The target was a bacterial cupin type-2 domain-containing protein.

Target sequence: MSHKTDAVLLQPSQMKERIPGPGGERFHIGLLRGELQVELYVPENEDLQKPHSRDECYVVIQGSGRFVMGDQIVPFEAGDFLFVPAGMEHRFIDFGDRLEAWVIFYGPEGGG

Starting nanobody (both chains numbered sequentially): EVQLVESGGGLVQAGGSLRLSCVASGIIIEDDSMAWYRQPPGNERDWVATIKKEKLKYADSVKGRFTVSRDNAKNTLYLQMNSLEPEDTATYYCWDNFRRIWGQGTLVTVSS

Modelled complex:
Amino acid sequence: MSHKTDAVLLQPSQMKERIPGPGGERFHIGLLRGELQVELYVPENEDLQKPHSRDECYVVIQGSGRFVMGDQIVPFEAGDFLFVPAGMEHRFIDFGDRLEAWVIFYGPEGGG
Amino acid sequence: EVQLVESGGGLVQAGGSLRLSCVASGIIIEDDSMAWYRQPPGNERDWVATIKKEKLKYADSVKGRFTVSRDNAKNTLYLQMNSLEPEDTATYYCWDNFRRIWGQGTLVTVSS
């Protein structure tokens, strides 16, 4: 990402046109600025993600199911906000094929 | 601690070759979808190549000139860059798709 200080509007419908990514990725990075990274995440069938090195937030746009966060499993639905600290095991489960979520990584490696 | 550390960048004449390395620590990358990206000065970070166990994929601009590979015994991702052009000048980043971890980058400058 460039150093420009432009404001941006990120629309899920337009970002989904870039999913799957060129390597088959089920996400698209829409903003990468310093310690901030924003993605649209559209997992399919199963969520294969592994623990991330930074703190992260999810904002569920569409879909419902359950979410594994460390030792807990919680239900979620569209509109819900999820916080996962750096290094914690997490993944969406039982979600079908309509899950869309914003993912926001922020702050330092290893978390705050 | 989890890190991806790139090396092997430098100044090279057009037509030359470089081999970039990305050593992973704190994680095992053997089963992960791994990629190389590059960021030309003043521009956005662009996808270069992806390796996922059974498949290799390349951006059209590097196909036939670059080869991505992985040595699981050394927990290391490689990018062999041949027939370099000035347009290949960029900071090259290692990326783990499953863990959403960036390396710090290694600068490649291709002079004419």

All structures here were modeled, so every effect on binding is a prediction rather than a measurement.

## Mutant 1: K57W/R100K

K57W/R100K far outperformed the starting design in silico and became the incumbent. In CDR2, K57 had rested against target G23; tryptophan also covered target P22 and hydrogen-bonded to its backbone. In CDR3, K100 kept arginine's salt bridge to target E39 and its place among target F27, H52 and F105. Binder S33 gained a hydrogen bond to target E25, while other contacts came and went. Neither substitution could take sole credit.

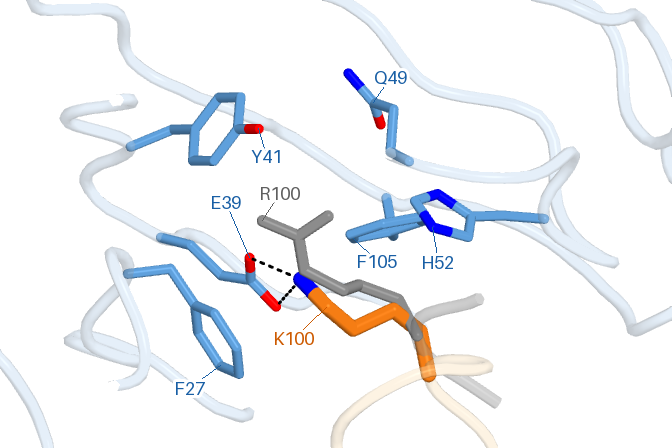
R100K, with the old side chain gray, the new one orange, and target residues including F27, E39, H52 and F105 blue. Dashes in these pictures mark polar contacts in a single prediction; a bond that most other predictions lack is treated as absent in the text.

## Mutant 2: S33Q

S33Q, in CDR1, was a much poorer predicted binder than the incumbent. Glutamine preserved serine's hydrogen bond to target E25 and reached target G23. However, binder K52 lost its hydrogen bond to the G23 backbone, and binder W95 left target I29. The longer side chain may have displaced its neighbors.

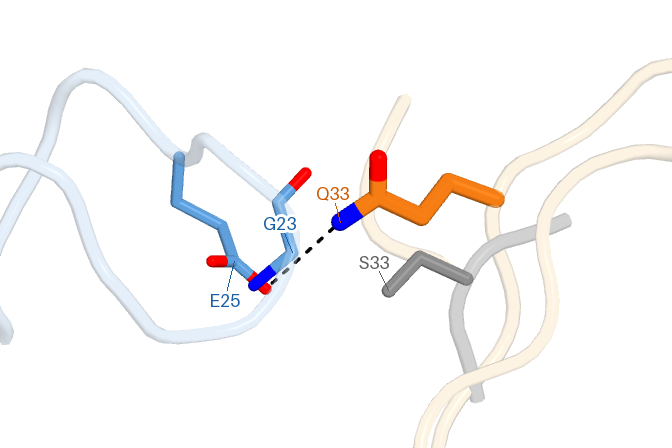
S33Q beside target G23 and E25.

## Mutant 3: N97G/R99H

This CDR3 pair, N97G/R99H, underperformed in silico. N97 had lain against target E25 and F27, whereas glycine only grazed F27. Histidine removed R99's positive charge from beside target K50 but scarcely met target H52. Lost packing plausibly outweighed any relief of repulsion.

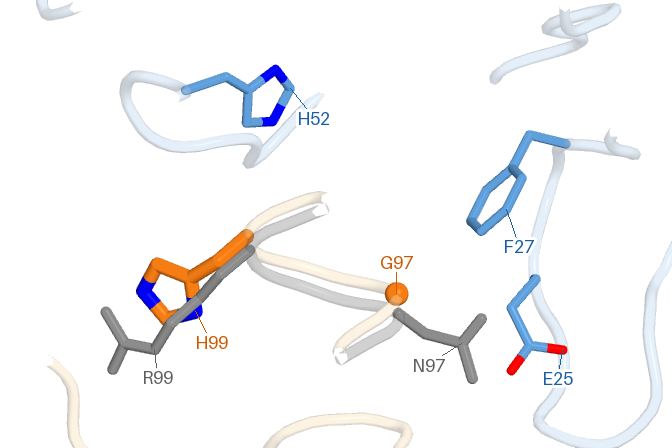
N97G/R99H with target E25, F27 and H52.

## Mutant 4: N97Y/F98L

N97Y/F98L was computed to be strongly unfavorable. Tyrosine still contacted target E25 and F27, and leucine settled against target K50, which F98 had only brushed. The contacts offered no clear explanation, and neither substitution could be singled out.

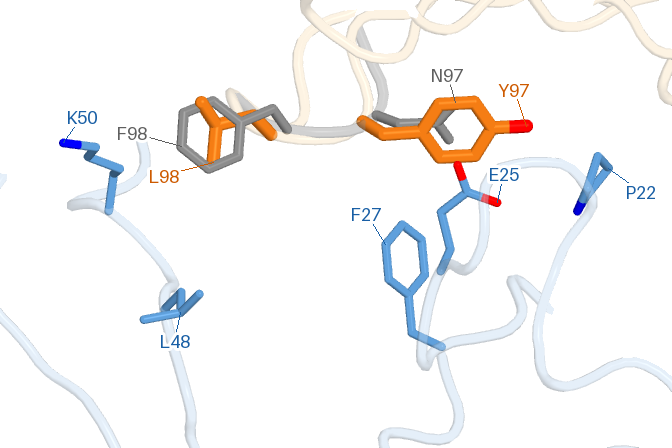
N97Y/F98L with target residues including E25, F27 and K50.

## Mutant 5: N97G

On its own, N97G was predicted to destabilize the complex greatly. Glycine again gave up target E25 and most of the contact with F27, suggesting that asparagine filled useful space. The penalty exceeded that of mutant 3, so R99H may have softened the loss there.

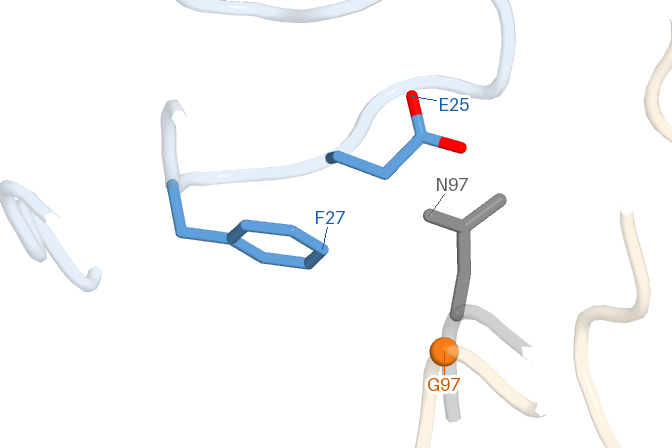
N97G opposite target E25 and F27.

## Mutant 6: R99T

R99T underperformed the incumbent by a wide margin in silico. Threonine removed the like charge near target K50 but only skimmed target P51, H52 and S53. Binder W95 lost target I29, and binder N97 lost target E25. A β-branched residue may have distorted CDR3; removing the charge was evidently not enough.

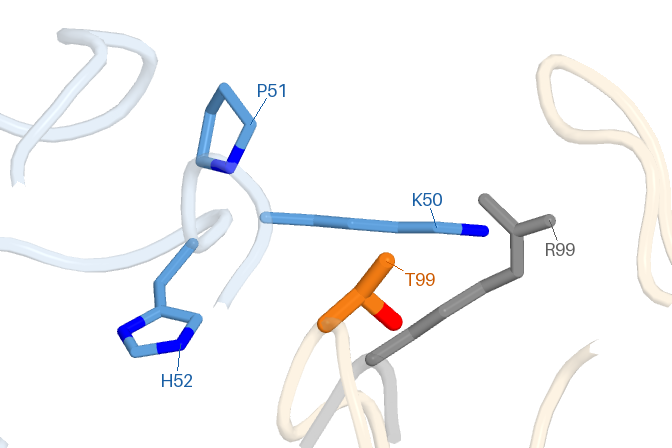
R99T near target K50, P51 and H52.

## Mutant 7: S33N

S33N gave a far poorer predicted binder. Serine had hydrogen-bonded to target E25, but the model could not place asparagine reliably, leaving its contacts unknown. The result was consistent with a site that favored a small side chain.

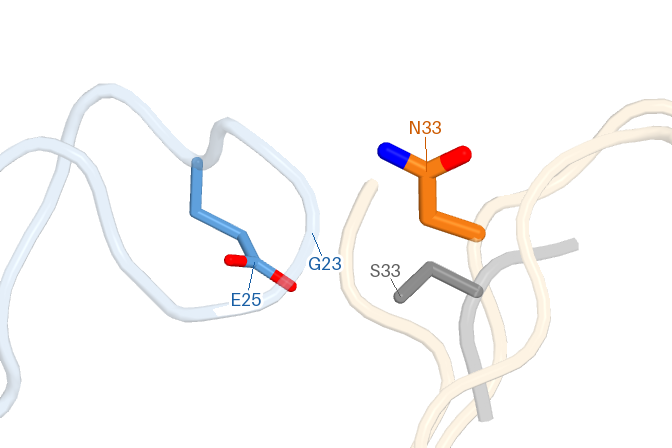
S33N with target G23 and E25.

## Mutant 8: F98D

F98D was computed to be favorable and was carried forward as the new incumbent. Phenylalanine had made only glancing contact with target K50 and H52, while D98 formed a backbone hydrogen bond to H52. A negative charge probably also suited the neighborhood of K50, although no salt bridge from D98 appeared.

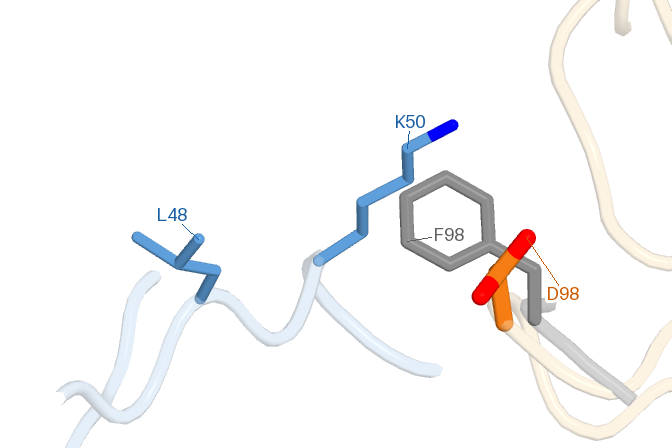
F98D beside target L48 and K50.

## Mutant 9: D98K

Reversing that charge with D98K was predicted to destabilize the complex severely. Lysine lost the backbone hydrogen bond to target H52 and hardly engaged target K50. Binder D32 also lost its salt bridge to K50, and binder R99 lost contact with it. Repulsion between the lysines was a plausible cause.

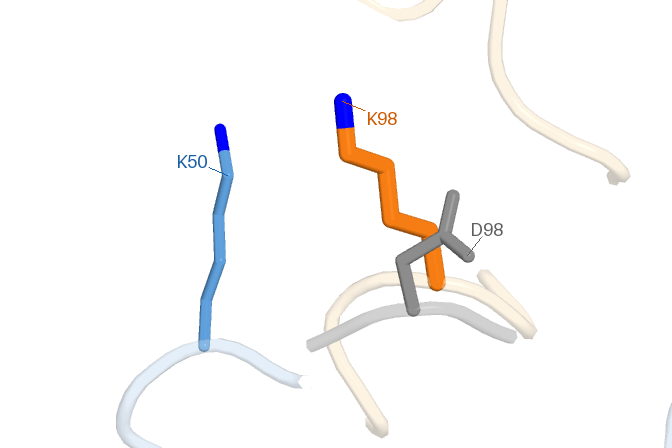
D98K near target K50.

## Mutant 10: T50D

T50D, in CDR2, was strongly unfavorable in the calculations. Threonine had sat at the fringe of target P22 and E25. Aspartate made closer contact with P22 but brought a negative charge next to E25, which likely cost more than the packing returned.

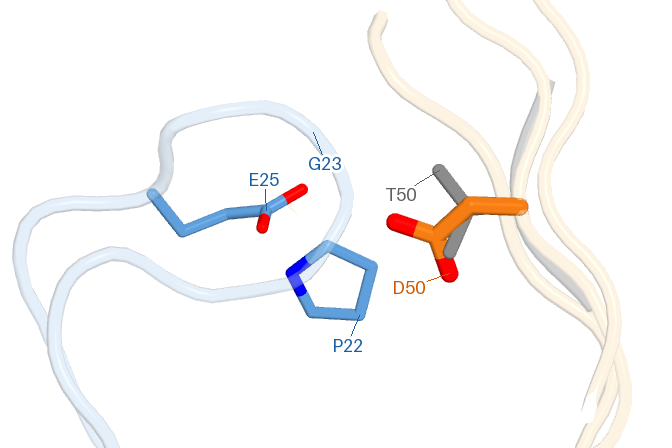
T50D with target P22, G23 and E25.

## Mutant 11: W95Y/K100D

W95Y/K100D, both in CDR3, badly underperformed in silico. Tyrosine kept tryptophan's contact with target I29 and hydrogen-bonded to target Q37, but lost target F27. D100 hydrogen-bonded to target H52, yet also left F27 and replaced the salt bridge to target E39 with a like-charge encounter. Binder D98 lost its bond to H52. The charge reversal was a natural suspect, though the pair could not be separated.

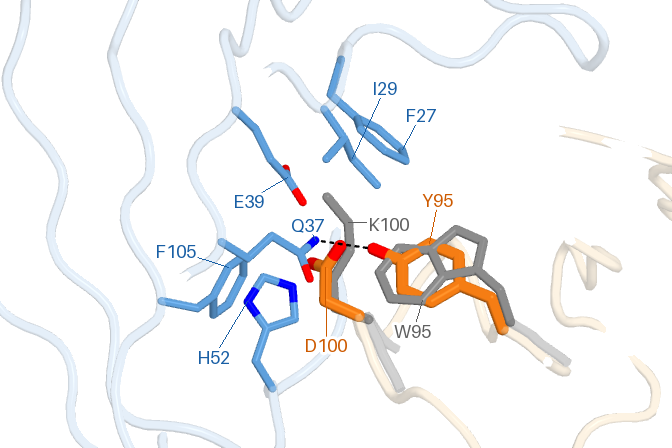
W95Y/K100D with target F27, I29, Q37, E39, H52 and F105.

## Mutant 12: R99L/K100V

The combination R99L/K100V was a much poorer predicted binder. Leucine retained contact with target K50 without arginine's charge. Valine still met target H52 and F105 but no longer reached F27 or E39, and binder N97 slipped off target E25. Losing lysine's length and salt bridge may have mattered, although leucine could have contributed.

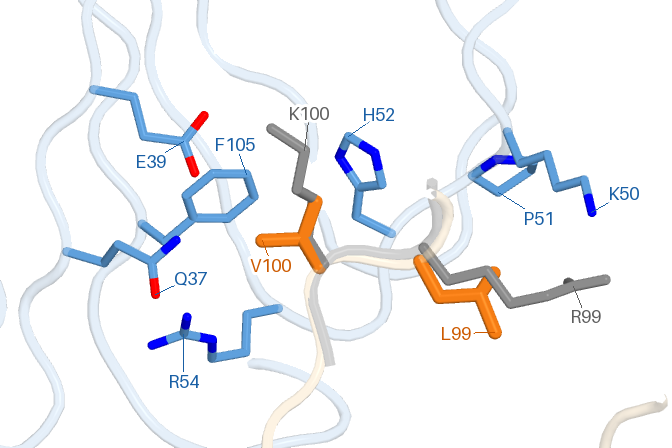
R99L/K100V with target residues including E39, K50, H52 and F105.

## Mutant 13: W57K

The reversion W57K was computed to be highly unfavorable. Lysine maintained both the contact with target P22 and the hydrogen bond to its backbone, but lost target G23. This isolated one substitution from mutant 1 and supported tryptophan's value, probably as a broad, flat surface against the proline-glycine loop.

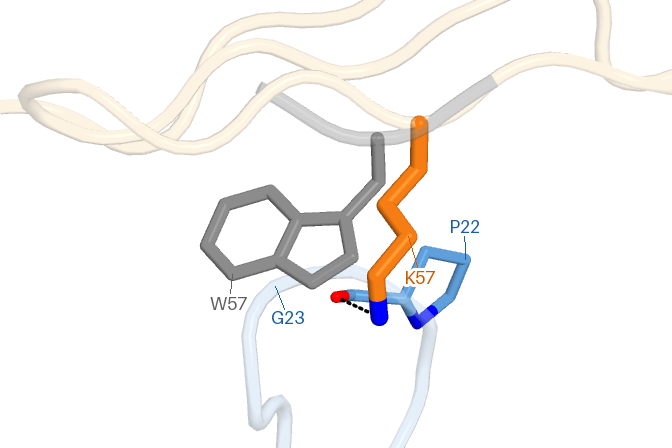
W57K against target P22 and G23.

## Mutant 14: R99G

R99G was predicted to stabilize the complex and became the incumbent. Arginine had pressed against target K50 despite their like charges; glycine made little contact with K50 or H52. Threonine had also removed that charge and fared poorly, albeit before F98D, so glycine's small size or backbone freedom probably mattered too.

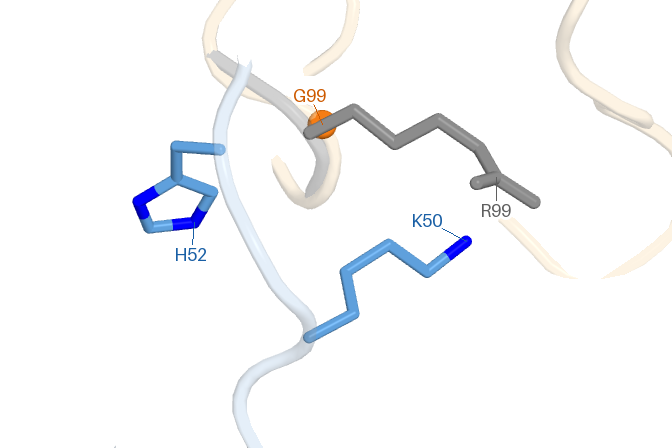
R99G near target K50 and H52.

## Mutant 15: S33K

S33K greatly underperformed the incumbent in silico. Lysine traded serine's hydrogen bond to target E25 for a salt bridge and also bonded to the backbone of target G23. Meanwhile, binder W95 lost target F27 and I29, and binder N97 lost E25. As with glutamine, attractive local contacts seemed to come at the expense of nearby packing.

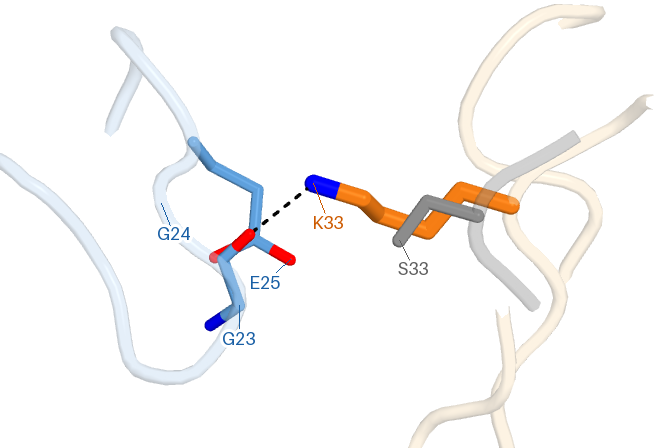
S33K with target G23, G24 and E25.

## Mutant 16: N97D

N97D was predicted to be strongly destabilizing. Aspartate, nearly identical to asparagine in shape, stayed against target F27 but placed a negative charge beside target E25. Repulsion was the likely cause, echoing T50D near the same glutamate.

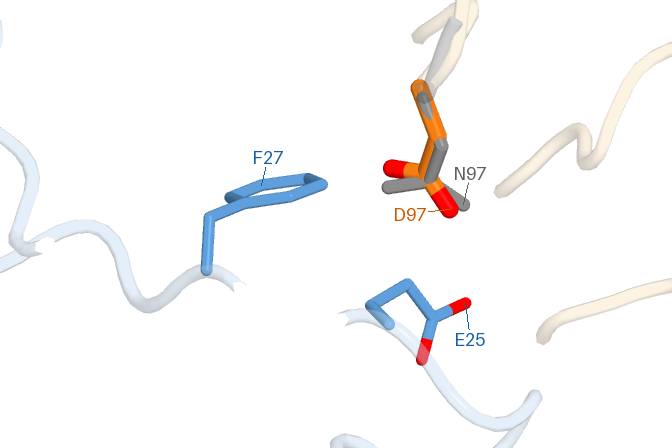
N97D beside target E25 and F27.

## Mutant 17: D98F

Restoring phenylalanine with D98F produced a poorer predicted binder. F98 leaned on target K50 and, this time, kept the backbone hydrogen bond to target H52. That bond alone therefore could not explain aspartate's advantage, making charge complementarity with K50 the likelier reason.

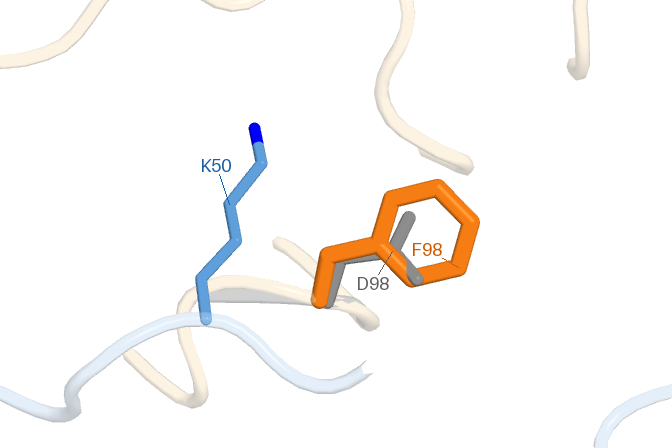
D98F next to target K50.

## Mutant 18: D32S

D32S, in CDR1, was computed to be roughly neutral, and the incumbent kept D32. Serine gave up the salt bridge to target K50 and found no lasting partner. The bridge apparently added little, perhaps because water competes well for exposed charges.

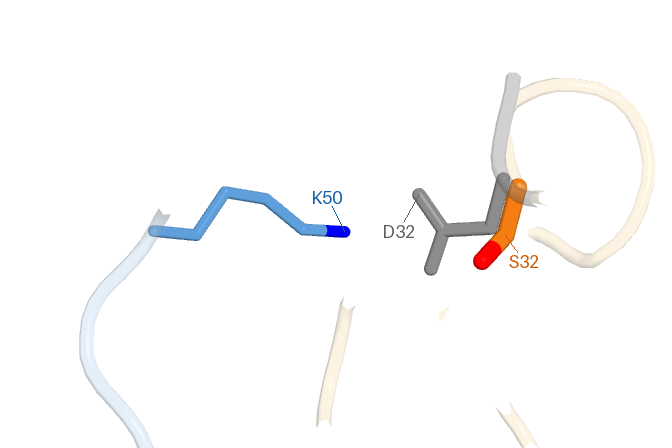
D32S with target K50.

## Mutant 19: K100W

K100W was a far poorer predicted binder. Tryptophan touched target F27, E39, H52 and F105, as lysine had, and extended to target Y41 and V103. However, the salt bridge to E39 disappeared, along with binder D98's bond to H52. Extra hydrophobic contact seemingly could not replace a positive charge in this pocket.

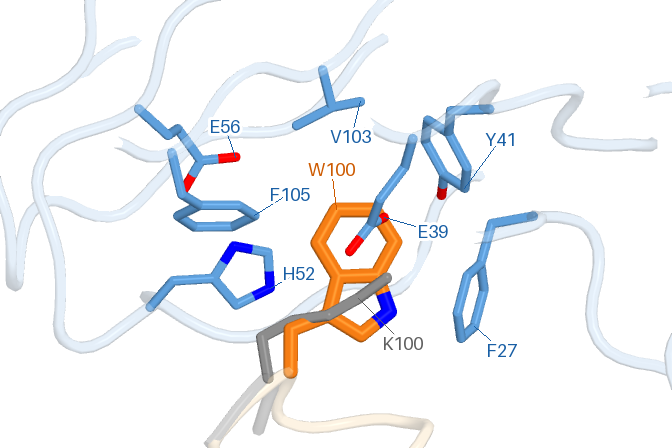
K100W among target residues including F27, E39, Y41, H52, V103 and F105.

## The final design and the target's preferences

Mutant 14 was the best design overall. It carried K57W/F98D/R99G/R100K and far outperformed the starting nanobody in silico, with a confidently modeled interface.

Final sequence: EVQLVESGGGLVQAGGSLRLSCVASGIIIEDDSMAWYRQPPGNERDWVATIKKEKLWYADSVKGRFTVSRDNAKNTLYLQMNSLEPEDTATYYCWDNDGKIWGQGTLVTVSS

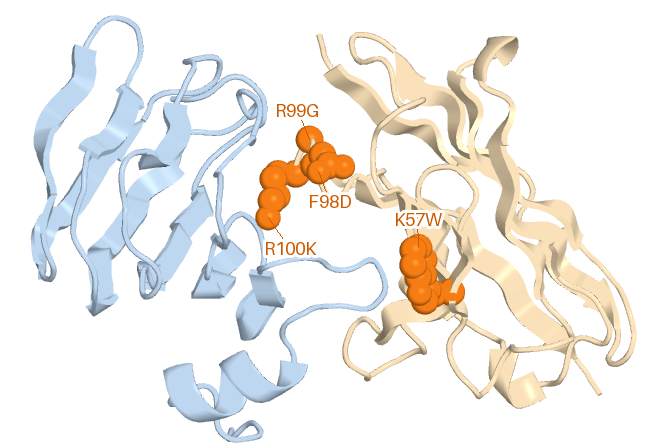
The final complex, with the target pale blue, the binder pale orange, and side chains that differ from the start as orange spheres.

The predictions favored a long, positive side chain at binder position 100, paired with target E39 and flanked by target F27, H52 and F105. Lysine served, though it was never compared with arginine in isolation. They also favored tryptophan at binder position 57, covering target P22 and G23.

Beside target E25, the preference was for compact, neutral polar residues: binder S33 and N97. Near target K50, it was for an acidic residue at binder position 98 and glycine at 99, while binder D32 appeared dispensable. Binder W95 lay against target F27 and I29 but was never changed alone. The framework contacts went untested: binder W47 with target P22, binder R45 and W102 with target L32, and W102 with target Q37.

The predictions disfavored enlarging binder residue 33, shrinking 97 to glycine, placing acids at 50 or 97, putting lysine at 98 or threonine at 99, and surrendering the positive charge at 100. New contacts were a poor guide whenever they came with a like charge nearby or the loss of existing packing.